The target is an EfeO-type cupredoxin-like domain-containing protein from a Gemmatimonadota bacterium: MFVISGCGEGEAPASGGSETAPPATVQSALPEVEIDLDEFVVLMDARLPTGPVSLRLANRGFEEHNLAFFVLESDSIVWETDGRLNPGERRSVTLDLAAGEYRAVCNFSDHEDRGMIVEFRAQENTPSGDGADG

The starting design is a 65-residue minibinder: NNYYYILYYFEIFLPIYRRTRRILFALLDEAKRRGGKDSPEAKFVRRQIRALNAVNRAFVLALRQ

This is the structural model for those sequences.
């Protein structure tokens, strides 16, 4: 009555394979920037980080709204939404922002005249979108 | 900790902001009708609308803290 369960007990070799730590998959979550649109405001932070950002757009109003970014000094367009957001629509858009000063505008209908225009600055070392300490 | 700011914003500032904005919209429409969209009066009223919105934006952003 001999039990020759050779080795059922030792799982020694499980180690070896991942010798060097695999690169931790550092998910550098992009900074998120919330932008709310309604009649008739563009609500967003005045300071945004540079580099890739995730724009979280929400149309909280009852009319359609678009959004476009322009370089403040040159009035050159940087980016705009694909068409307009319907009432209640949300979108996430990744955009790579160079440092500088910008104007964000809804230019649908007369919405810019109604005040859907705001200046903002993209700058290095801006805290993420969850609110800075202080 | 923003309790007083929240009460002030919703009970005092927001009603005034909405009424003032409605008046400024009417003044803008009148200015555009009288002198065109780029008249000095229309430009002046647009500046007032933008200034008012900047104050509201500052309030709302502070409430998000």
């Amino acid at each position: 009555m001999f039990v020759i369960s050779g080795c059922g007990e030792g799982e020694a070799p499980a180690s070896g394979g991942s010798e060097t730590a695999p690169p931790a998959t550092v998910q550098s979550a992009l900074p998120e920037v919330e932008i709310d649109l309604d009649e008739f405001v563009v609500l967003m932070d005045a300071r945004l980080p540079t580099g890739p950002v995730s724009l979280r757009l929400a149309n909280r109003g009852f009319e359609e709204h678009n959004l476009a970014f322009f370089v403040l000094e040159s009035d050159s367009i940087v980016w705009e939404t694909d068409g307009r957001l319907n009432p209640g629509e949300r979108r996430s858009v990744t955009l790579d922002l160079a440092a500088g000063e910008y104007r964000a505008v809804c230019n649908f209908s007369d919405h810019e005249d109604r005040g859907m225009i705001v200046e903002f600055r993209a700058q290095e070392n801006t805290p993420s979108g969850d609110g800075a300490d202080g | 900790n923003n309790y007083y700011y929240i009460l002030y914003y919703f009970e005092i500032f927001l009603p005034i902001y909405r009424r003032t904005r409605r008046i400024l919209f009417a003044l803008l429409d009148e200015a555009k009708r009288r002198g065109g969209k780029d008249s000095p009066e229309a430009k002046f009223v647009r500046r007032q609308i933008r200034a008012l919105n900047a104050v509201n934006r500052a309030f709302v952003l502070a409430l998000r803290q």

The site spans the target's strands and loops from Glu34 to Asp45 and from Asp110 to Val118, including a helical turn at Asp113 and Arg114. It mixes acidic side chains with hydrophobic ones such as Phe40, Val41 and Leu43, and the binder meets it with two helices. Every structure and every change in binding here is computed, not measured. Each variant is built on and compared with the reference, the best design so far.

## Variant 1

Problem: Predict the consequence of F25H/V60R for target engagement.

Solution: Probably stronger engagement, so this becomes the reference. In helix 1, His25 keeps phenylalanine's packing against the target's Phe40 and Arg114 and adds a hydrogen bond to the Arg114 backbone. In helix 2, Arg60 rests on the target's Leu43, as valine did. The new bond may help, but neither change is tested alone.

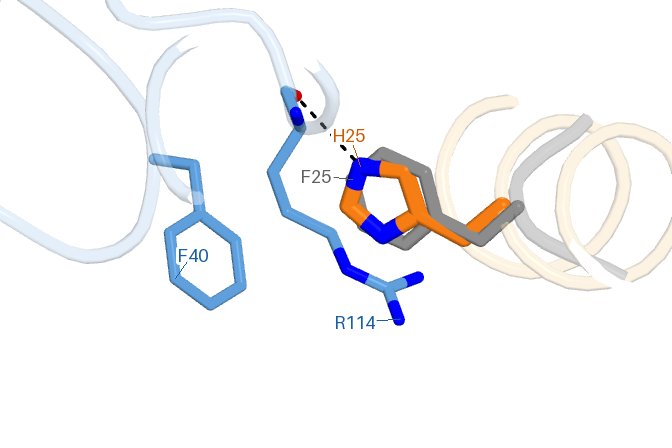
F25H beside the target's Phe40 and Arg114, with the old side chain gray, the new one orange and target residues blue. Throughout, dashed lines are the polar contacts of just the one model drawn; the text goes by what most predictions agree on, which may be fewer bonds.

## Variant 2

Problem: Should I prioritize L14A/H25W when choosing which binders to make?

Solution: Yes; predicted binding rises, and both changes carry forward. Position 14 has no steady contact either way. Trp25 keeps histidine's packing and backbone bond, plausibly with more surface from its larger ring. The pose shifts, costing the binder's Asp29 its salt bridge to Arg114 and Asn53 its bond to the Phe40 backbone.

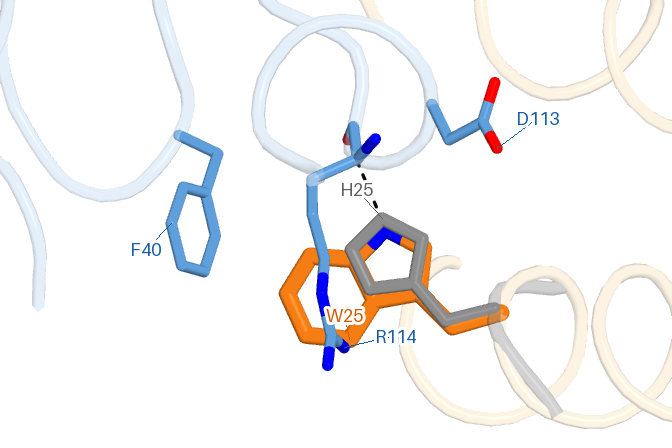
H25W near the target's Phe40, Asp113 and Arg114, with the old binder laid onto the new pose.

## Variant 3

Problem: Is R50K/R57L/R60E likely to strengthen binding?

Solution: No, it probably weakens it. Lys50 trades packing on the target's Ile117 for a salt bridge to Glu119, Glu60 pairs with the target's own Arg60, and the binder's Asp29 regains its bridge. However, Leu57 no longer reaches Val118, and the binder's Leu61 and Arg64 stop packing on Leu43. The lost packing seems to outweigh the new charge pairs.

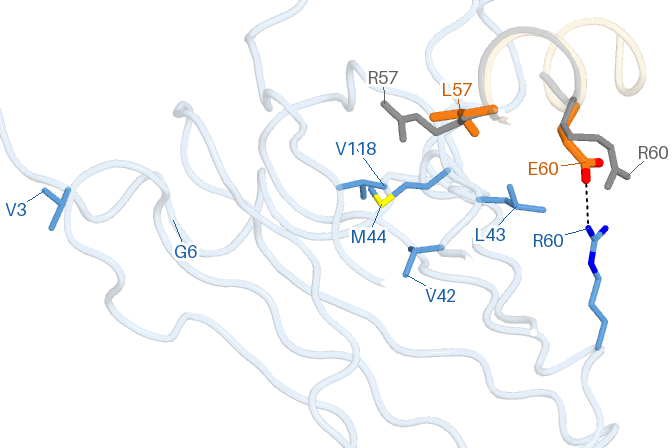
R57L/R60E with target residues including Leu43, Arg60 and Val118.

## Variant 4

Problem: Would K32D/R64K be a gain or a loss for binding?

Solution: A large predicted loss, with no reliable pose. The binder's Lys32 paired with Asp113, so aspartate there probably brings repulsion. Its Arg64 bridged Glu34 and Asp36 while packing on Leu43, which lysine may be unable to match. Either change could be responsible.

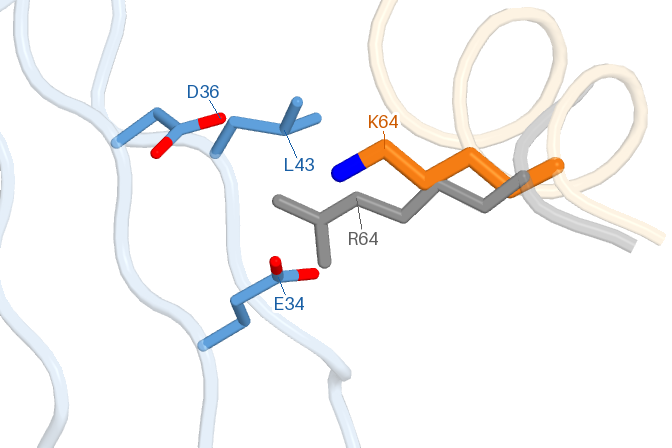
R64K near the target's Glu34, Asp36 and Leu43, with the variant laid onto the earlier pose.

## Variant 5

Problem: Explain what I6F/R18M/R57F does to binding.

Solution: It is predicted to impair binding severely. Positions 6 and 18 make no lasting contact before or after. Phe57 keeps arginine's packing on the target's Leu43 and Val118 and adds Met44, but the binder's Leu61 loses Met44 and its Arg64 stops packing on Glu34. The ring may displace its neighbors, though the contacts hardly explain so large a drop.

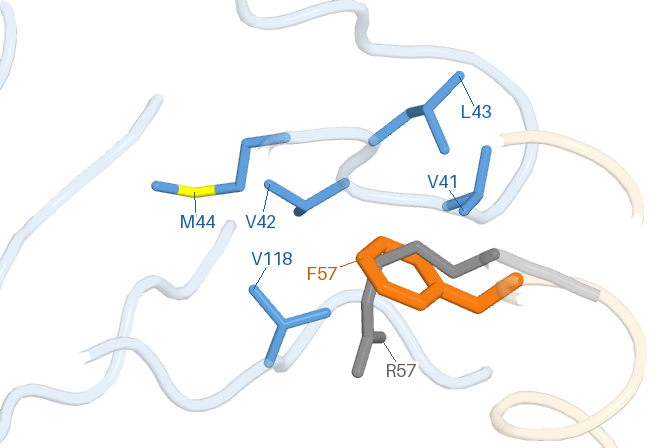
R57F with the target's Val41, Val42, Leu43, Met44 and Val118.

## Variant 6

Problem: How would binding shift if the binder took on R21D?

Solution: It would likely weaken sharply, and no dependable pose emerges. The binder's Arg21 donated a hydrogen bond to the backbone of Glu39. Aspartate cannot do this, and its negative charge is probably unwelcome beside an acidic loop.

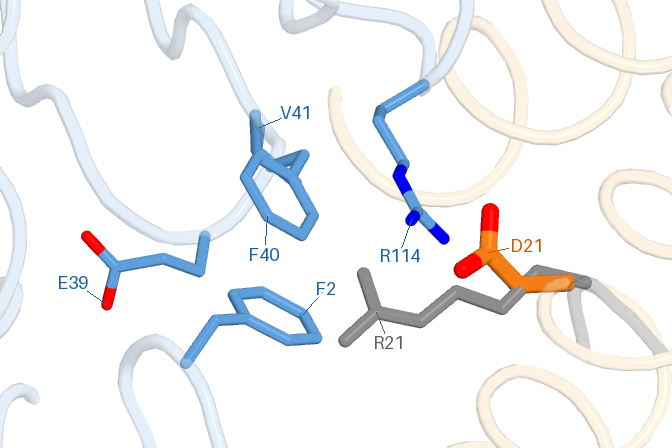
R21D near the target's Glu39 and Phe40, with the variant laid onto the earlier pose.

## Variant 7

Problem: Predict the consequence of R21I/N53Q/R64Y for target engagement.

Solution: Probably much weaker engagement, in a different pose. Ile21 loses the bond to the target's Glu39. Gln53 only grazes Arg114 and Gly115, where the shorter asparagine bonded to the Gly115 backbone. Uncharged Tyr64 gives up both salt bridges and all steady contact. Losing several anchors together may let the binder move.

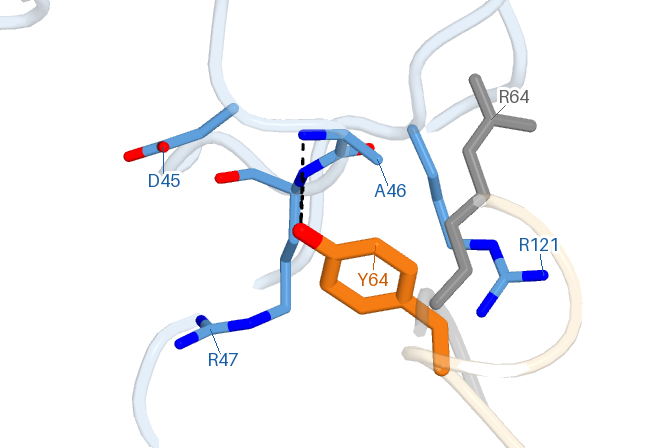
R64Y near the target's Asp45, Ala46, Arg47 and Arg121, with the old binder laid onto the new pose.

## Variant 8

Problem: Should I prioritize R18V/R21I?

Solution: No particular reason; predicted binding is about the same, and the reference stays. Position 18 remains without steady contact, and Ile21 again drops the bond to the target's Glu39. That bond looks dispensable, which points to charge as the trouble with Asp21, and to positions 53 or 64 in the previous variant.

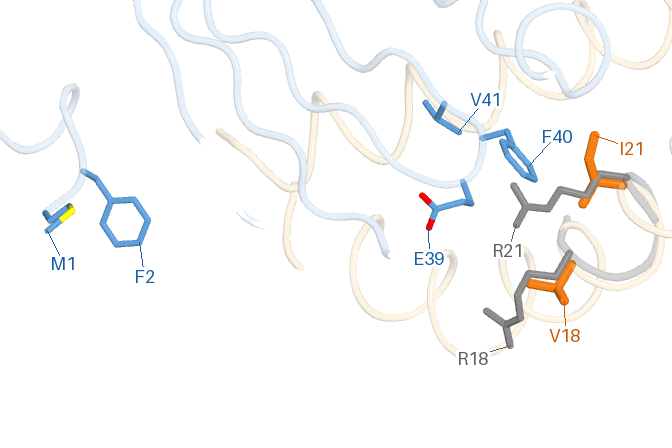
R18V/R21I with target residues including Glu39, Phe40 and Val41.

## Variant 9

Problem: Is R21K/W25F likely to strengthen binding?

Solution: No, it probably weakens it. Lys21 preserves the bond to the target's Glu39. Phe25 still lies against Phe40 and Arg114 but lacks the ring NH to bond with the Arg114 backbone. That loss may contribute, even though the binder's Asn53 gains a bond to the Phe40 backbone.

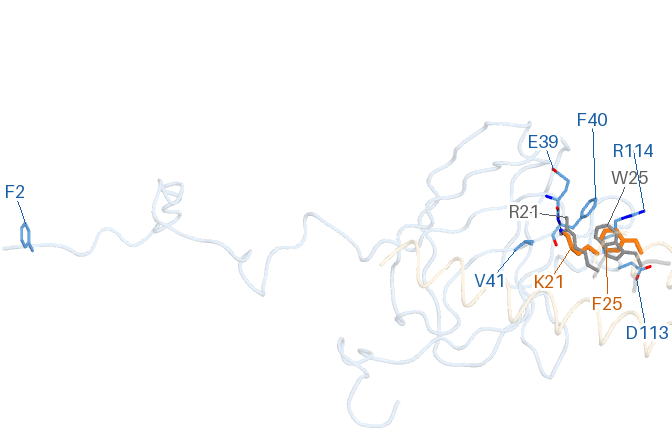
R21K/W25F with target residues including Glu39, Phe40 and Arg114.

## Variant 10

Problem: Would W25F/Q48R be a gain or a loss?

Solution: Neither one, by prediction, so the reference stands. Position 48 forms no steady contact as either residue. Phe25 again keeps its packing and loses its hydrogen bond, but now the binder's Asn53 bonds to the Arg114 backbone, perhaps compensating. Phenylalanine is therefore not always costly here.

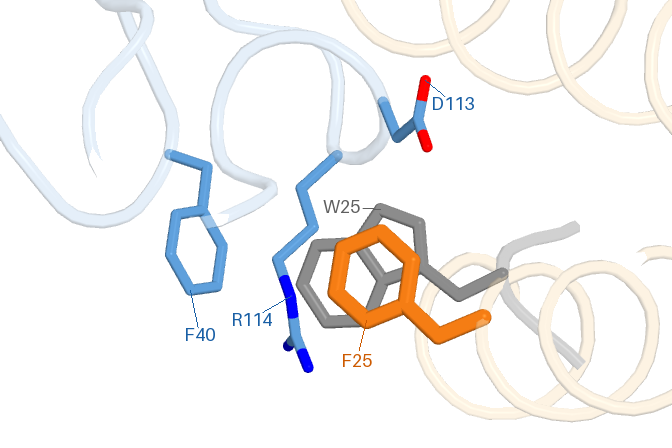
W25F beside the target's Phe40, Asp113 and Arg114.

## Variant 11

Problem: Explain what R57D/R64I does to binding.

Solution: It is expected to impair binding greatly, and the pose changes. Asp57 leaves the target's Leu43 and Val118 to pair with the target's Arg60 and Arg90. Ile64 loses arginine's bridges to Glu34 and Asp36 and finds no steady partner. Salt bridges elsewhere apparently cannot replace these anchors.

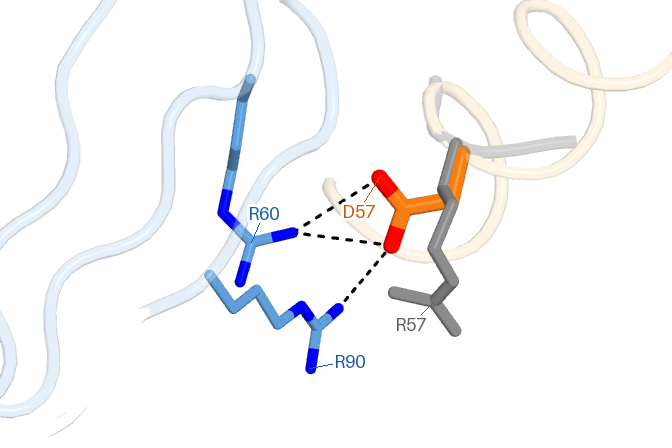
R57D with the target's Arg60 and Arg90, with the old binder laid onto the new pose.

## Variant 12

Problem: How would binding shift if the binder took on N56Y?

Solution: It would probably strengthen, and this becomes the reference. Asn56 in helix 2 only brushed the target's Val41, whereas tyrosine packs against it. The binder's Arg57 now also meets Val41, and its Asn53 bonds to the Phe40 backbone. This lone change earns the credit, likely by covering a hydrophobic side chain with its ring.

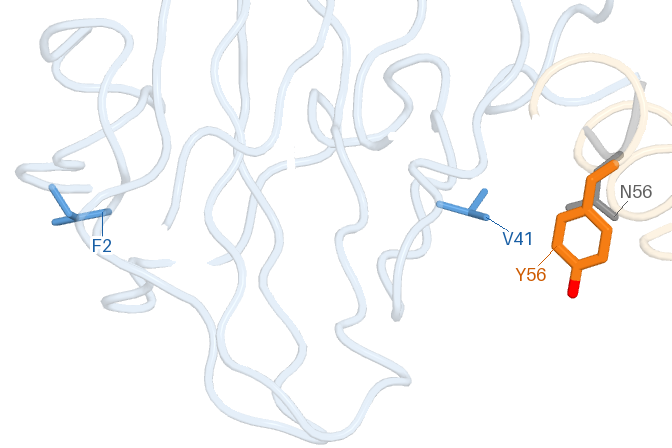
N56Y beside the target's Phe2 and Val41.

## Variant 13

Problem: Predict the consequence of L7K/E11Q/K37R for target engagement.

Solution: Probably no real change, and nothing carries forward. The binder's positions 7 and 11 in helix 1 and 37 in the loop have no steady target contact before or after. Extra positive charge away from the interface seems to offer little.

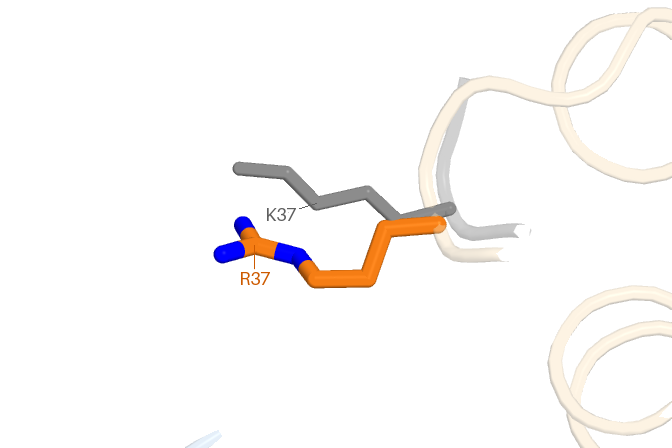
K37R, with no target residue close enough to draw.

## Variant 14

Problem: Should I prioritize L7K/K37R?

Solution: No particular reason; computed binding again stays about level. Neither Lys7 nor Arg37 engages the target steadily, and keeping the binder's Glu11 makes no evident difference.

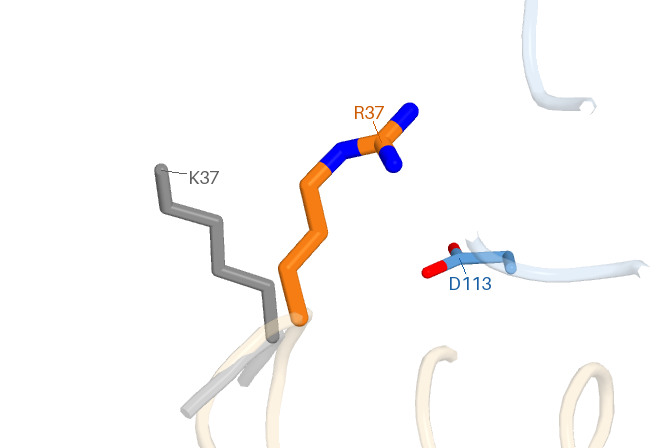
K37R with the target's Asp113.

## Variant 15

Problem: Is L28R likely to strengthen binding?

Solution: No, it probably weakens it. In helix 1, Arg28 keeps leucine's packing on the target's Asp113 and adds a salt bridge, so the contacts do not explain the decline. The binder's Lys32 and Arg46 already pair with Asp113, and a third positive charge may crowd them.

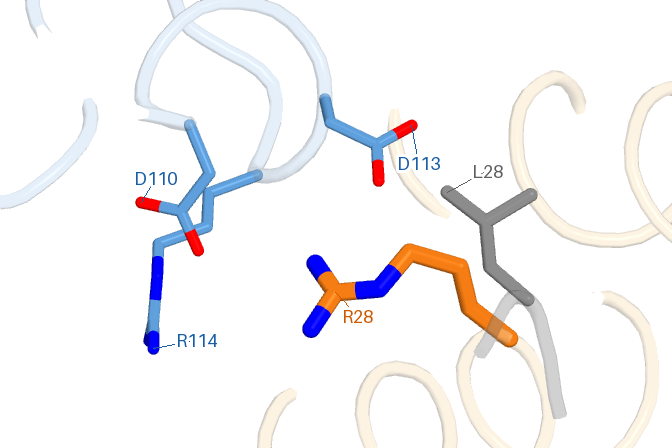
L28R near the target's Asp110, Asp113 and Arg114.

## Variant 16

Problem: Would R21M/V45I/R46M be a gain or a loss?

Solution: A predicted gain, and all three changes are kept. Met21 gives up the bond to the target's Glu39, and position 45 has no steady contact either way. Met46 replaces a salt bridge to Asp113 with packing. The binder's Lys32 now also packs on Asp113, while its Asp29 comes near the like-charged Asp110. Less positive charge around Asp113 may help, but no change is isolated.

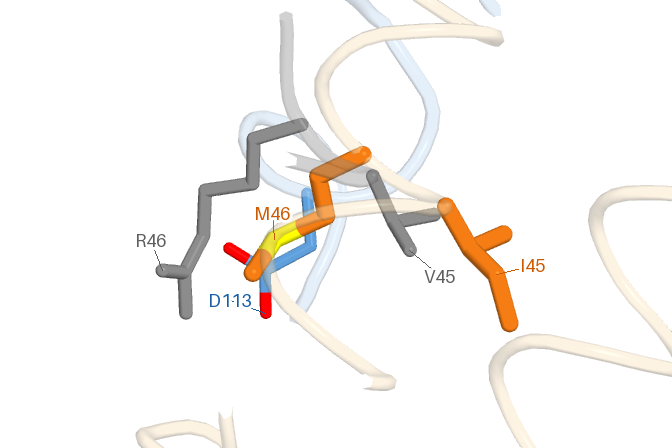
V45I/R46M near the target's Asp113.

## What this target wants

Variant 16 is the best overall, with a confidently modelled interface and far better predicted binding than the start. It carries L14A/R21M/F25W/V45I/R46M/N56Y/V60R: NNYYYILYYFEIFAPIYRRTMRILWALLDEAKRRGGKDSPEAKFIMRQIRALNAVYRAFRLALRQ

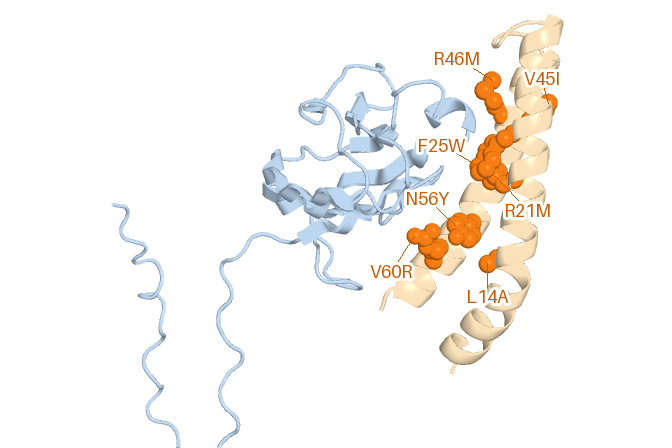
The final complex, with the target pale blue, the binder pale orange and side chains that differ from the start as orange spheres.

In the binder's first helix, the predictions favor an aromatic residue at 25 against the target's Phe40 and Arg114, preferably one that can bond to the backbone, as tryptophan does. Around the target's Asp113, they favor one charged partner, Lys32, with nonpolar Leu28 and Met46 alongside.

In the second helix, they favor Asn53 for backbone hydrogen bonds and Tyr56 to cover the target's Val41. The binder's Arg57, Arg60, Leu61 and Arg64 all pack on Leu43, with Arg60 also pairing with the target's Asp38, and Arg64 with Glu34 and Asp36. Arginine seems to suit this strip by combining a long packing surface with positive charge.

The predictions argue against aspartate at 21, arginine at 28 and replacing Arg57 or Arg64, although those two are only ever changed alongside other residues. An added salt bridge is not in itself a predicted gain, and added positive charge away from the interface appears to do little.